# Side-chain replacements in a nanobody directed at a PadR-family regulator

An aspartate on a β-strand, set among tyrosines and aliphatic side chains, was the most distinctive residue of the site examined here. The target was a PadR-family transcriptional regulator from Bacillota, and the binder was a nanobody, studied as a ranked series of mutants. Nothing was measured in the laboratory: every structure was predicted, and every effect was judged by computation.

Target sequence: MPKKSIYFKFDMLILSLLKQRDCCGYEITNSIKELSDGVIDIKEGSLYPSLYKMVDKGYISSKDEYVNRKLRVYYHIEDAGKEYLEQLIKEYLL

Starting nanobody: QLQLVESGGGLVQAGGSMRLSCAASGFSIDYYVGWHRQAPGKQRELVAKILSGTITYDDSVKGRFTISRDNTKNTVYLQMNSLKVEDTAVYYCAALDPDSPDEEAYWGQGTQVTVSS

Numbering is sequential along each chain, and residues belong to the nanobody unless marked as the target's. In the starting model, the aspartate, target D64, accepted a hydrogen bond from Y32 and formed a salt bridge with K49. Framework residues H36, R44 and W107 gathered around target Y66, while the loops reached target L71 and V73 on a strand and target Y48, Y52 and V55 on a helix.

## S52K

Replacing S52 in CDR2 with lysine left the prediction essentially unchanged, and the starting design remained the running best. Lysine lay against target Y52, as serine had. Elsewhere, new contacts from P101 and D102 may have offset those lost by Y31, L51 and E103.

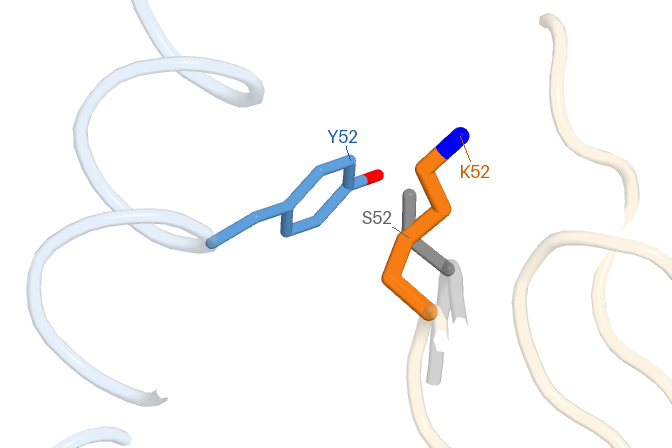
S52K beside target Y52, with the old side chain in gray, the new one in orange and target residues in blue. Each close-up shows one of several predicted models, with close polar atoms joined by dashes; some don't hold up in repeat predictions, and the text doesn't count them.

## D102S/E103R

The CDR3 mutant D102S/E103R gave a predicted loss and was set aside. The D102 backbone had hydrogen-bonded to target R72, and E103 to target Y48, but the mutant could not be placed reliably. Exchanging two acids for a neutral and a basic residue may have been unfavorable near target K70 and R72.

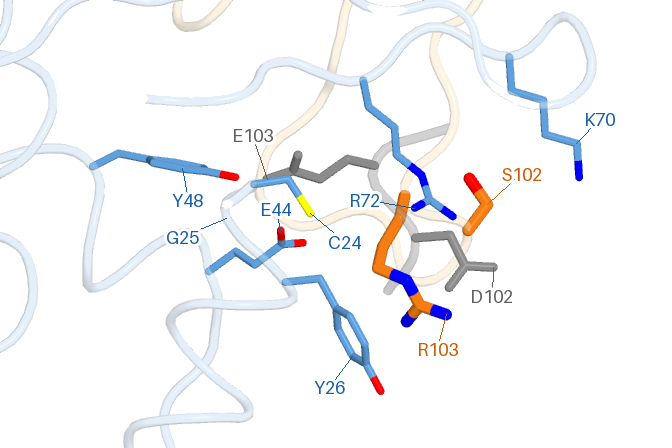
D102S/E103R among target Y26, E44, Y48, K70 and R72.

## S52G

S52G produced a predicted gain and became the running best. Glycine gave up most of the serine's contact with target Y52, and L51 left target Y75, while E103 gained a hydrogen bond to the backbone of target G25. Glycine's backbone freedom, or its lack of a side chain, may have let the nanobody settle more comfortably.

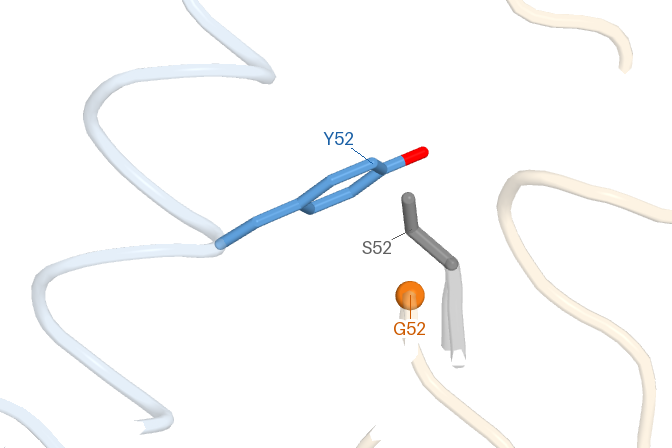
S52G next to target Y52.

## Y32F

A large predicted loss followed Y32F in CDR1. Tyrosine had hydrogen-bonded to target D64 and rested on target L71 and V73; with phenylalanine, no convincing complex emerged. Because the two side chains differ only by a hydroxyl, the bond to the aspartate probably helped to anchor the interface.

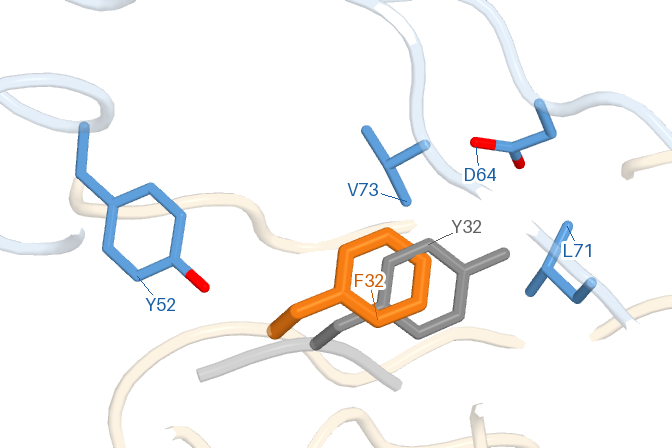
Y32F with target Y52, D64, L71 and V73.

## G52A/D102N

G52A/D102N registered a predicted loss. Alanine restored packing against target Y52, but asparagine kept no stable contact where D102 had bonded to target R72. T54 also left target V55, and E103 lost its hold on target G25 and Y48. Either replacement could have been responsible.

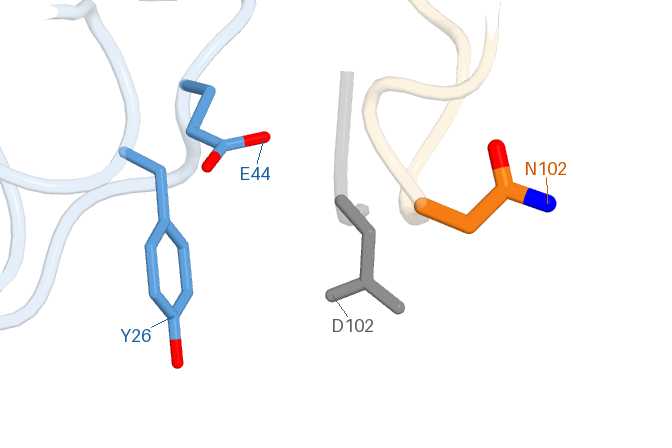
D102N near target Y26 and E44.

## Y32N/K49R

For Y32N/K49R, the outcome was a large predicted loss. Both original residues had engaged target D64, with K49 also bonding to target S62, and the mutant's position on the target was uncertain. Asparagine was probably too short to stand in for tyrosine, and arginine may have fitted poorly despite keeping the charge, although their effects were not separated.

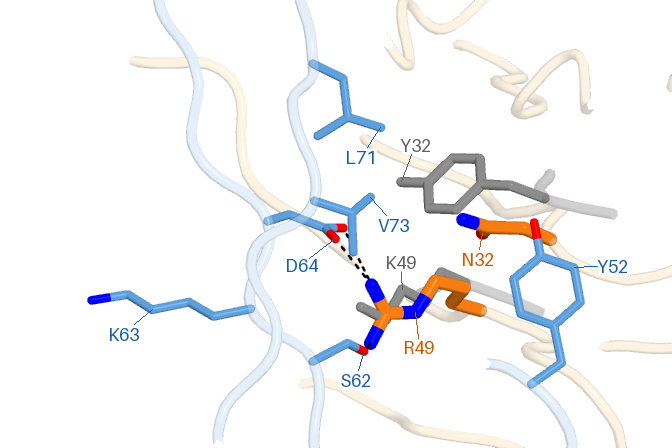
Y32N/K49R around target S62, D64, L71 and V73.

## Y31F

Y31F in CDR1 made no appreciable difference, so the S52G design remained the running best. The ring's contact moved from target Y52 to target Y48, against which E103 no longer packed, and P98 gained a backbone hydrogen bond with target G45. This hydroxyl, unlike that of Y32, appeared dispensable.

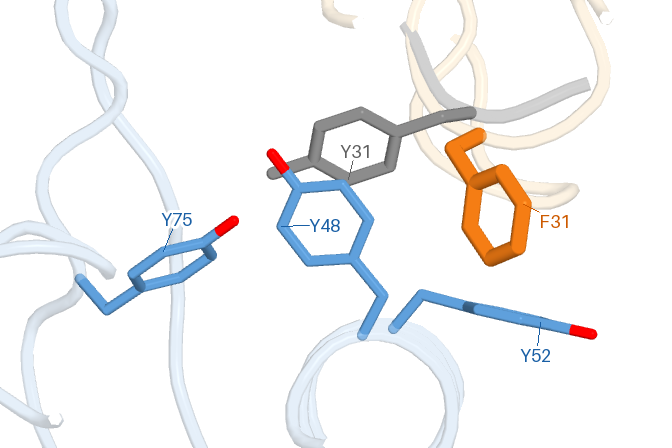
Y31F among target Y48, Y52 and Y75.

## L96M/A105S

The CDR3 pair L96M/A105S brought a predicted gain and joined S52G in the running best. Leucine had contacted target V73, whereas methionine reached target L71 as well. Serine kept alanine's packing against target L71 and added a hydrogen bond to its backbone. Both changes plausibly suited an exposed strand, which offers nonpolar side chains and polar backbone groups together, but neither was tested alone.

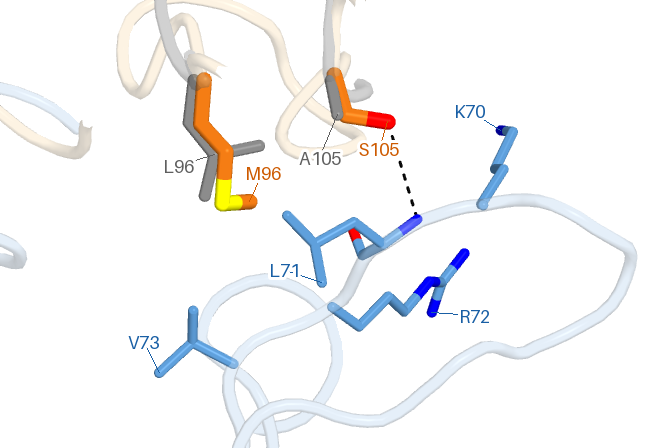
L96M/A105S along target K70, L71, R72 and V73.

## L51I/S105W

L51I/S105W led to a large predicted loss. In CDR2, leucine had leaned on target Y52, while isoleucine only grazed it and nearby residues. Tryptophan retained the bond to the target L71 backbone and additionally reached target V73, and further contacts appeared elsewhere. Looser packing at position 51 or bulk at 105 may have mattered, but the contacts did not explain the size of the loss.

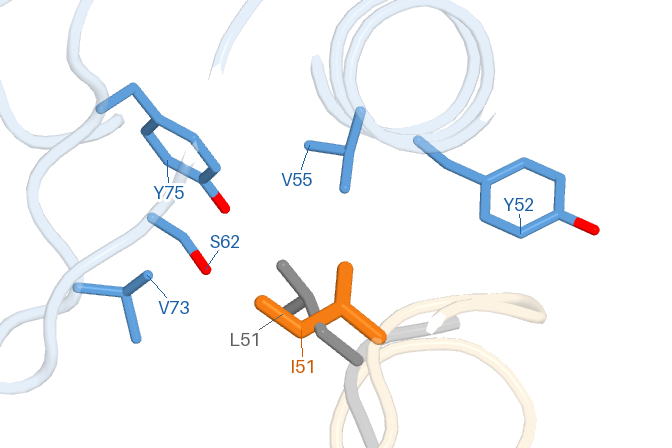
L51I facing target Y52, V55, S62, V73 and Y75.

## K49D/M96Y

With K49D/M96Y came a large predicted loss. No dependable arrangement replaced the one in which K49 had bonded to target S62 and D64, and M96 had covered target L71 and V73. Aspartate would be expected to repel target D64, though a rigid tyrosine might also have crowded the strand.

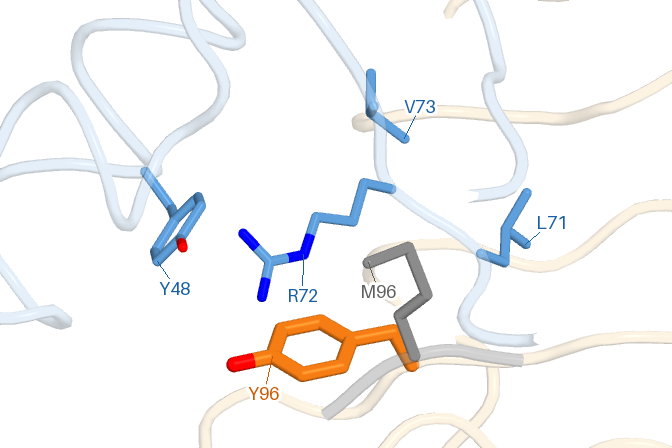
M96Y laid onto the earlier design's pose, with target Y48, L71, R72 and V73.

## Y31G/A94S

Y31G/A94S ranked level with the running best and was not retained. Glycine surrendered the packing against target Y52, and position 94 in CDR3 only brushed target L71 with either side chain. New backbone hydrogen bonds, from G53 and T54 to target D56 and from L46 to target Y66, may have compensated.

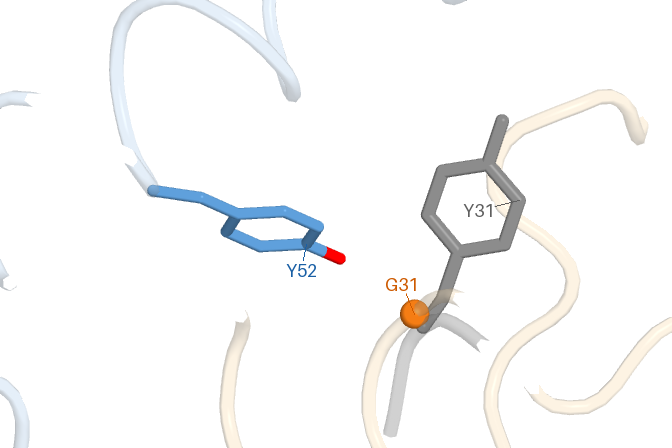
Y31G beside target Y52.

## G52Y

G52Y resulted in a predicted loss. Where glycine had hardly met the target, the new ring lay against target Y48 and Y52, but Y31 lost its own contact with the latter. The two nanobody tyrosines may have competed for one surface, and the result again favored glycine at this position.

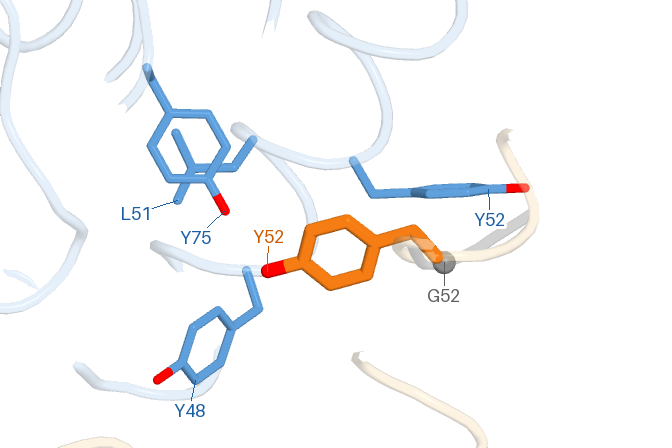
Nanobody G52Y with the target's Y48, L51, Y52 and Y75.

## Y31F/Y32W

The CDR1 mutant Y31F/Y32W showed a large predicted loss. F31 again shifted from target Y52 to Y48, and tryptophan reproduced tyrosine's contacts, including the bond to target D64. However, H36, R44 and L46 lost packing against target L71, Y66 and D64, respectively. Since Y31F had been neutral in an earlier background, the larger indole was the likelier cause, perhaps by displacing the framework.

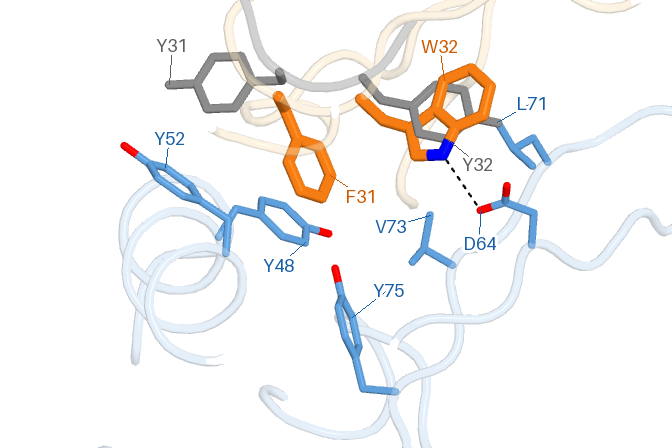
Y31F/Y32W with target Y48, Y52, D64, L71 and V73.

## Y31G

On its own, Y31G was neutral and was not carried forward. Contact with target Y52 again faded as G53 and T54 formed hydrogen bonds to target D56. The resemblance to Y31G/A94S suggested that A94S had contributed little.

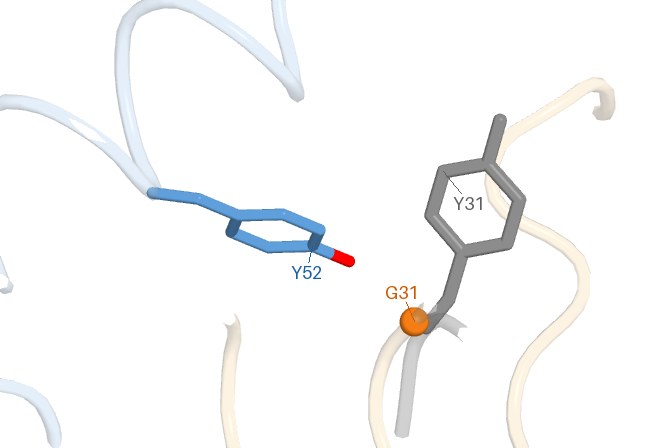
Y31G and target Y52.

## Y31R/P98M

Neither a predicted gain nor a loss came from Y31R/P98M, and the running best stood. Arginine kept the packing against target Y52 and hydrogen-bonded to both target Y48 and Y52, while methionine took over proline's contact with target Y48 from CDR3. Any benefit may have been cancelled as D102 and E103 approached the like charge of target E44.

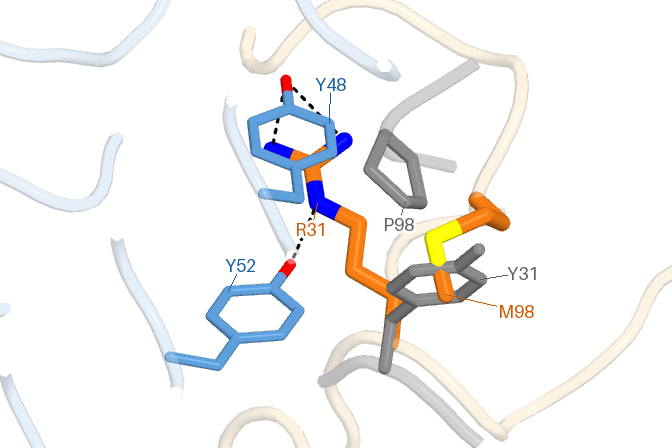
Y31R/P98M beside target Y48 and Y52.

## Y31M

Y31M left the ranking about where it was and was not kept. Methionine touched target Y48 in addition to Y52, and CDR3 gained backbone hydrogen bonds to target K70 and R72. Position 31 thus seemed tolerant of very different side chains, and added contacts did not ensure a predicted gain.

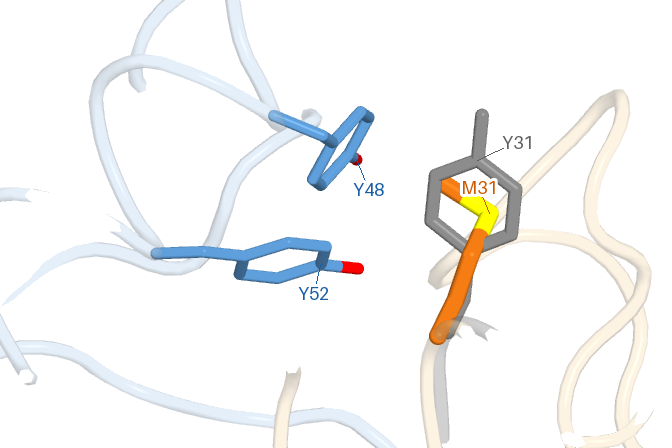
Y31M near target Y48 and Y52.

## Y31G/E104R

Y31G/E104R yielded a predicted gain, and both replacements entered the running best. Glycine largely withdrew from target Y52. In CDR3, E104 had by now only skimmed target K70, and arginine found no lasting partner. Elsewhere, T54 bonded to target D56, P101 met target Y48 and D102 met target G25. Because Y31G alone had been neutral, the gain pointed to E104R, by itself or together with glycine, perhaps through a change in loop shape.

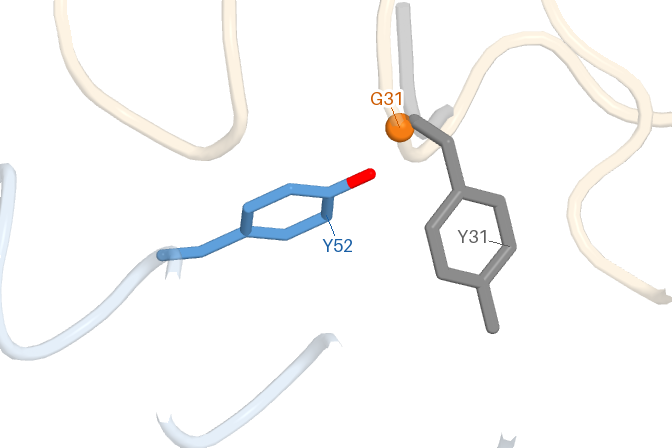
Y31G shown with target Y52.

## G31A/S100R

G31A/S100R gave a predicted gain and became the running best. Alanine, like glycine, scarcely reached target Y52, and arginine in CDR3 held no persistent contact where serine had grazed target E44. D102 gained packing against target Y48, while L51 lost it against target V55. These contacts did not clearly explain the gain or assign it to either replacement.

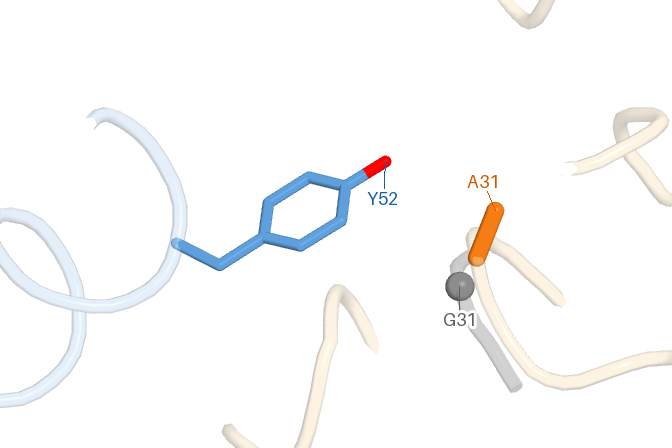
G31A next to target Y52.

## L51F/M96I

L51F/M96I caused a large predicted loss. Phenylalanine spread onto the target's Y48, L51 and V55 but left target V73. Isoleucine kept only target L71, losing methionine's contacts with target R72 and V73, and P101 and D102 came away from target Y48 and G25, respectively. Broader contact with the helix apparently did not repay a poorer fit along the strand, though the replacements were not separated.

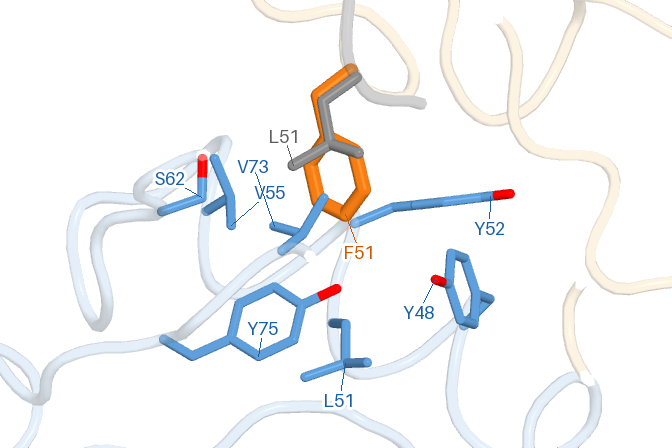
Nanobody L51F among the target's Y48, L51, Y52, V55, V73 and Y75.

## Y31A/S52G/L96M/S100R/E104R/A105S

The best design overall carried Y31A/S52G/L96M/S100R/E104R/A105S. It represented a large predicted gain over the start, and its interface was modelled with confidence.

Final nanobody: QLQLVESGGGLVQAGGSMRLSCAASGFSIDAYVGWHRQAPGKQRELVAKILGGTITYDDSVKGRFTISRDNTKNTVYLQMNSLKVEDTAVYYCAAMDPDRPDERSYWGQGTQVTVSS

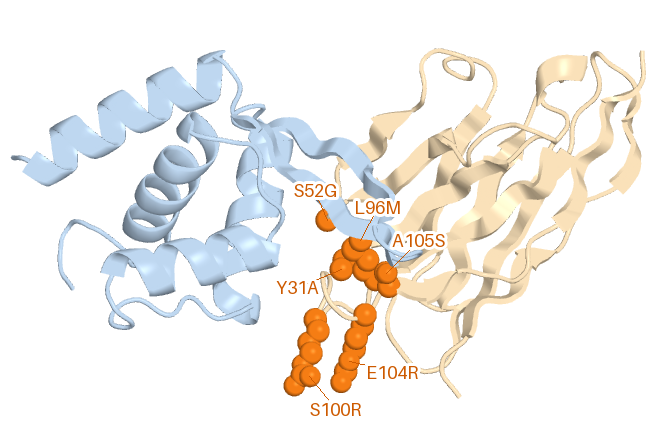
The final complex, with the target in pale blue, the nanobody in pale orange and side chains that differ from the start as orange spheres.

The predictions favored a binder organized around target D64, with tyrosine at position 32 donating a hydrogen bond and lysine at 49 supplying a salt bridge. Beside them, H36, R44 and W107 enclosed target Y66. Leucine at 51 bridged target Y52, V73 and Y75, while a flexible methionine at 96, paired with a small polar serine at 105, suited the strand from target L71 to V73. T54 covered target V55, P101 covered target Y48, and aspartate at 102 hydrogen-bonded to target Y48 and the backbone of target G25 and Y26.

Glycine was preferred at 52, position 31 was permissive, and arginines at 100 and 104 were accommodated without stable target contacts. The predictions argued against removing the hydroxyl of Y32 or placing tyrosine at 52. On the evidence of paired replacements only, they also disfavored resizing the side chain at 32, replacing K49 or D102, introducing β-branched or aromatic residues at 51 and 96, and placing tryptophan at 105.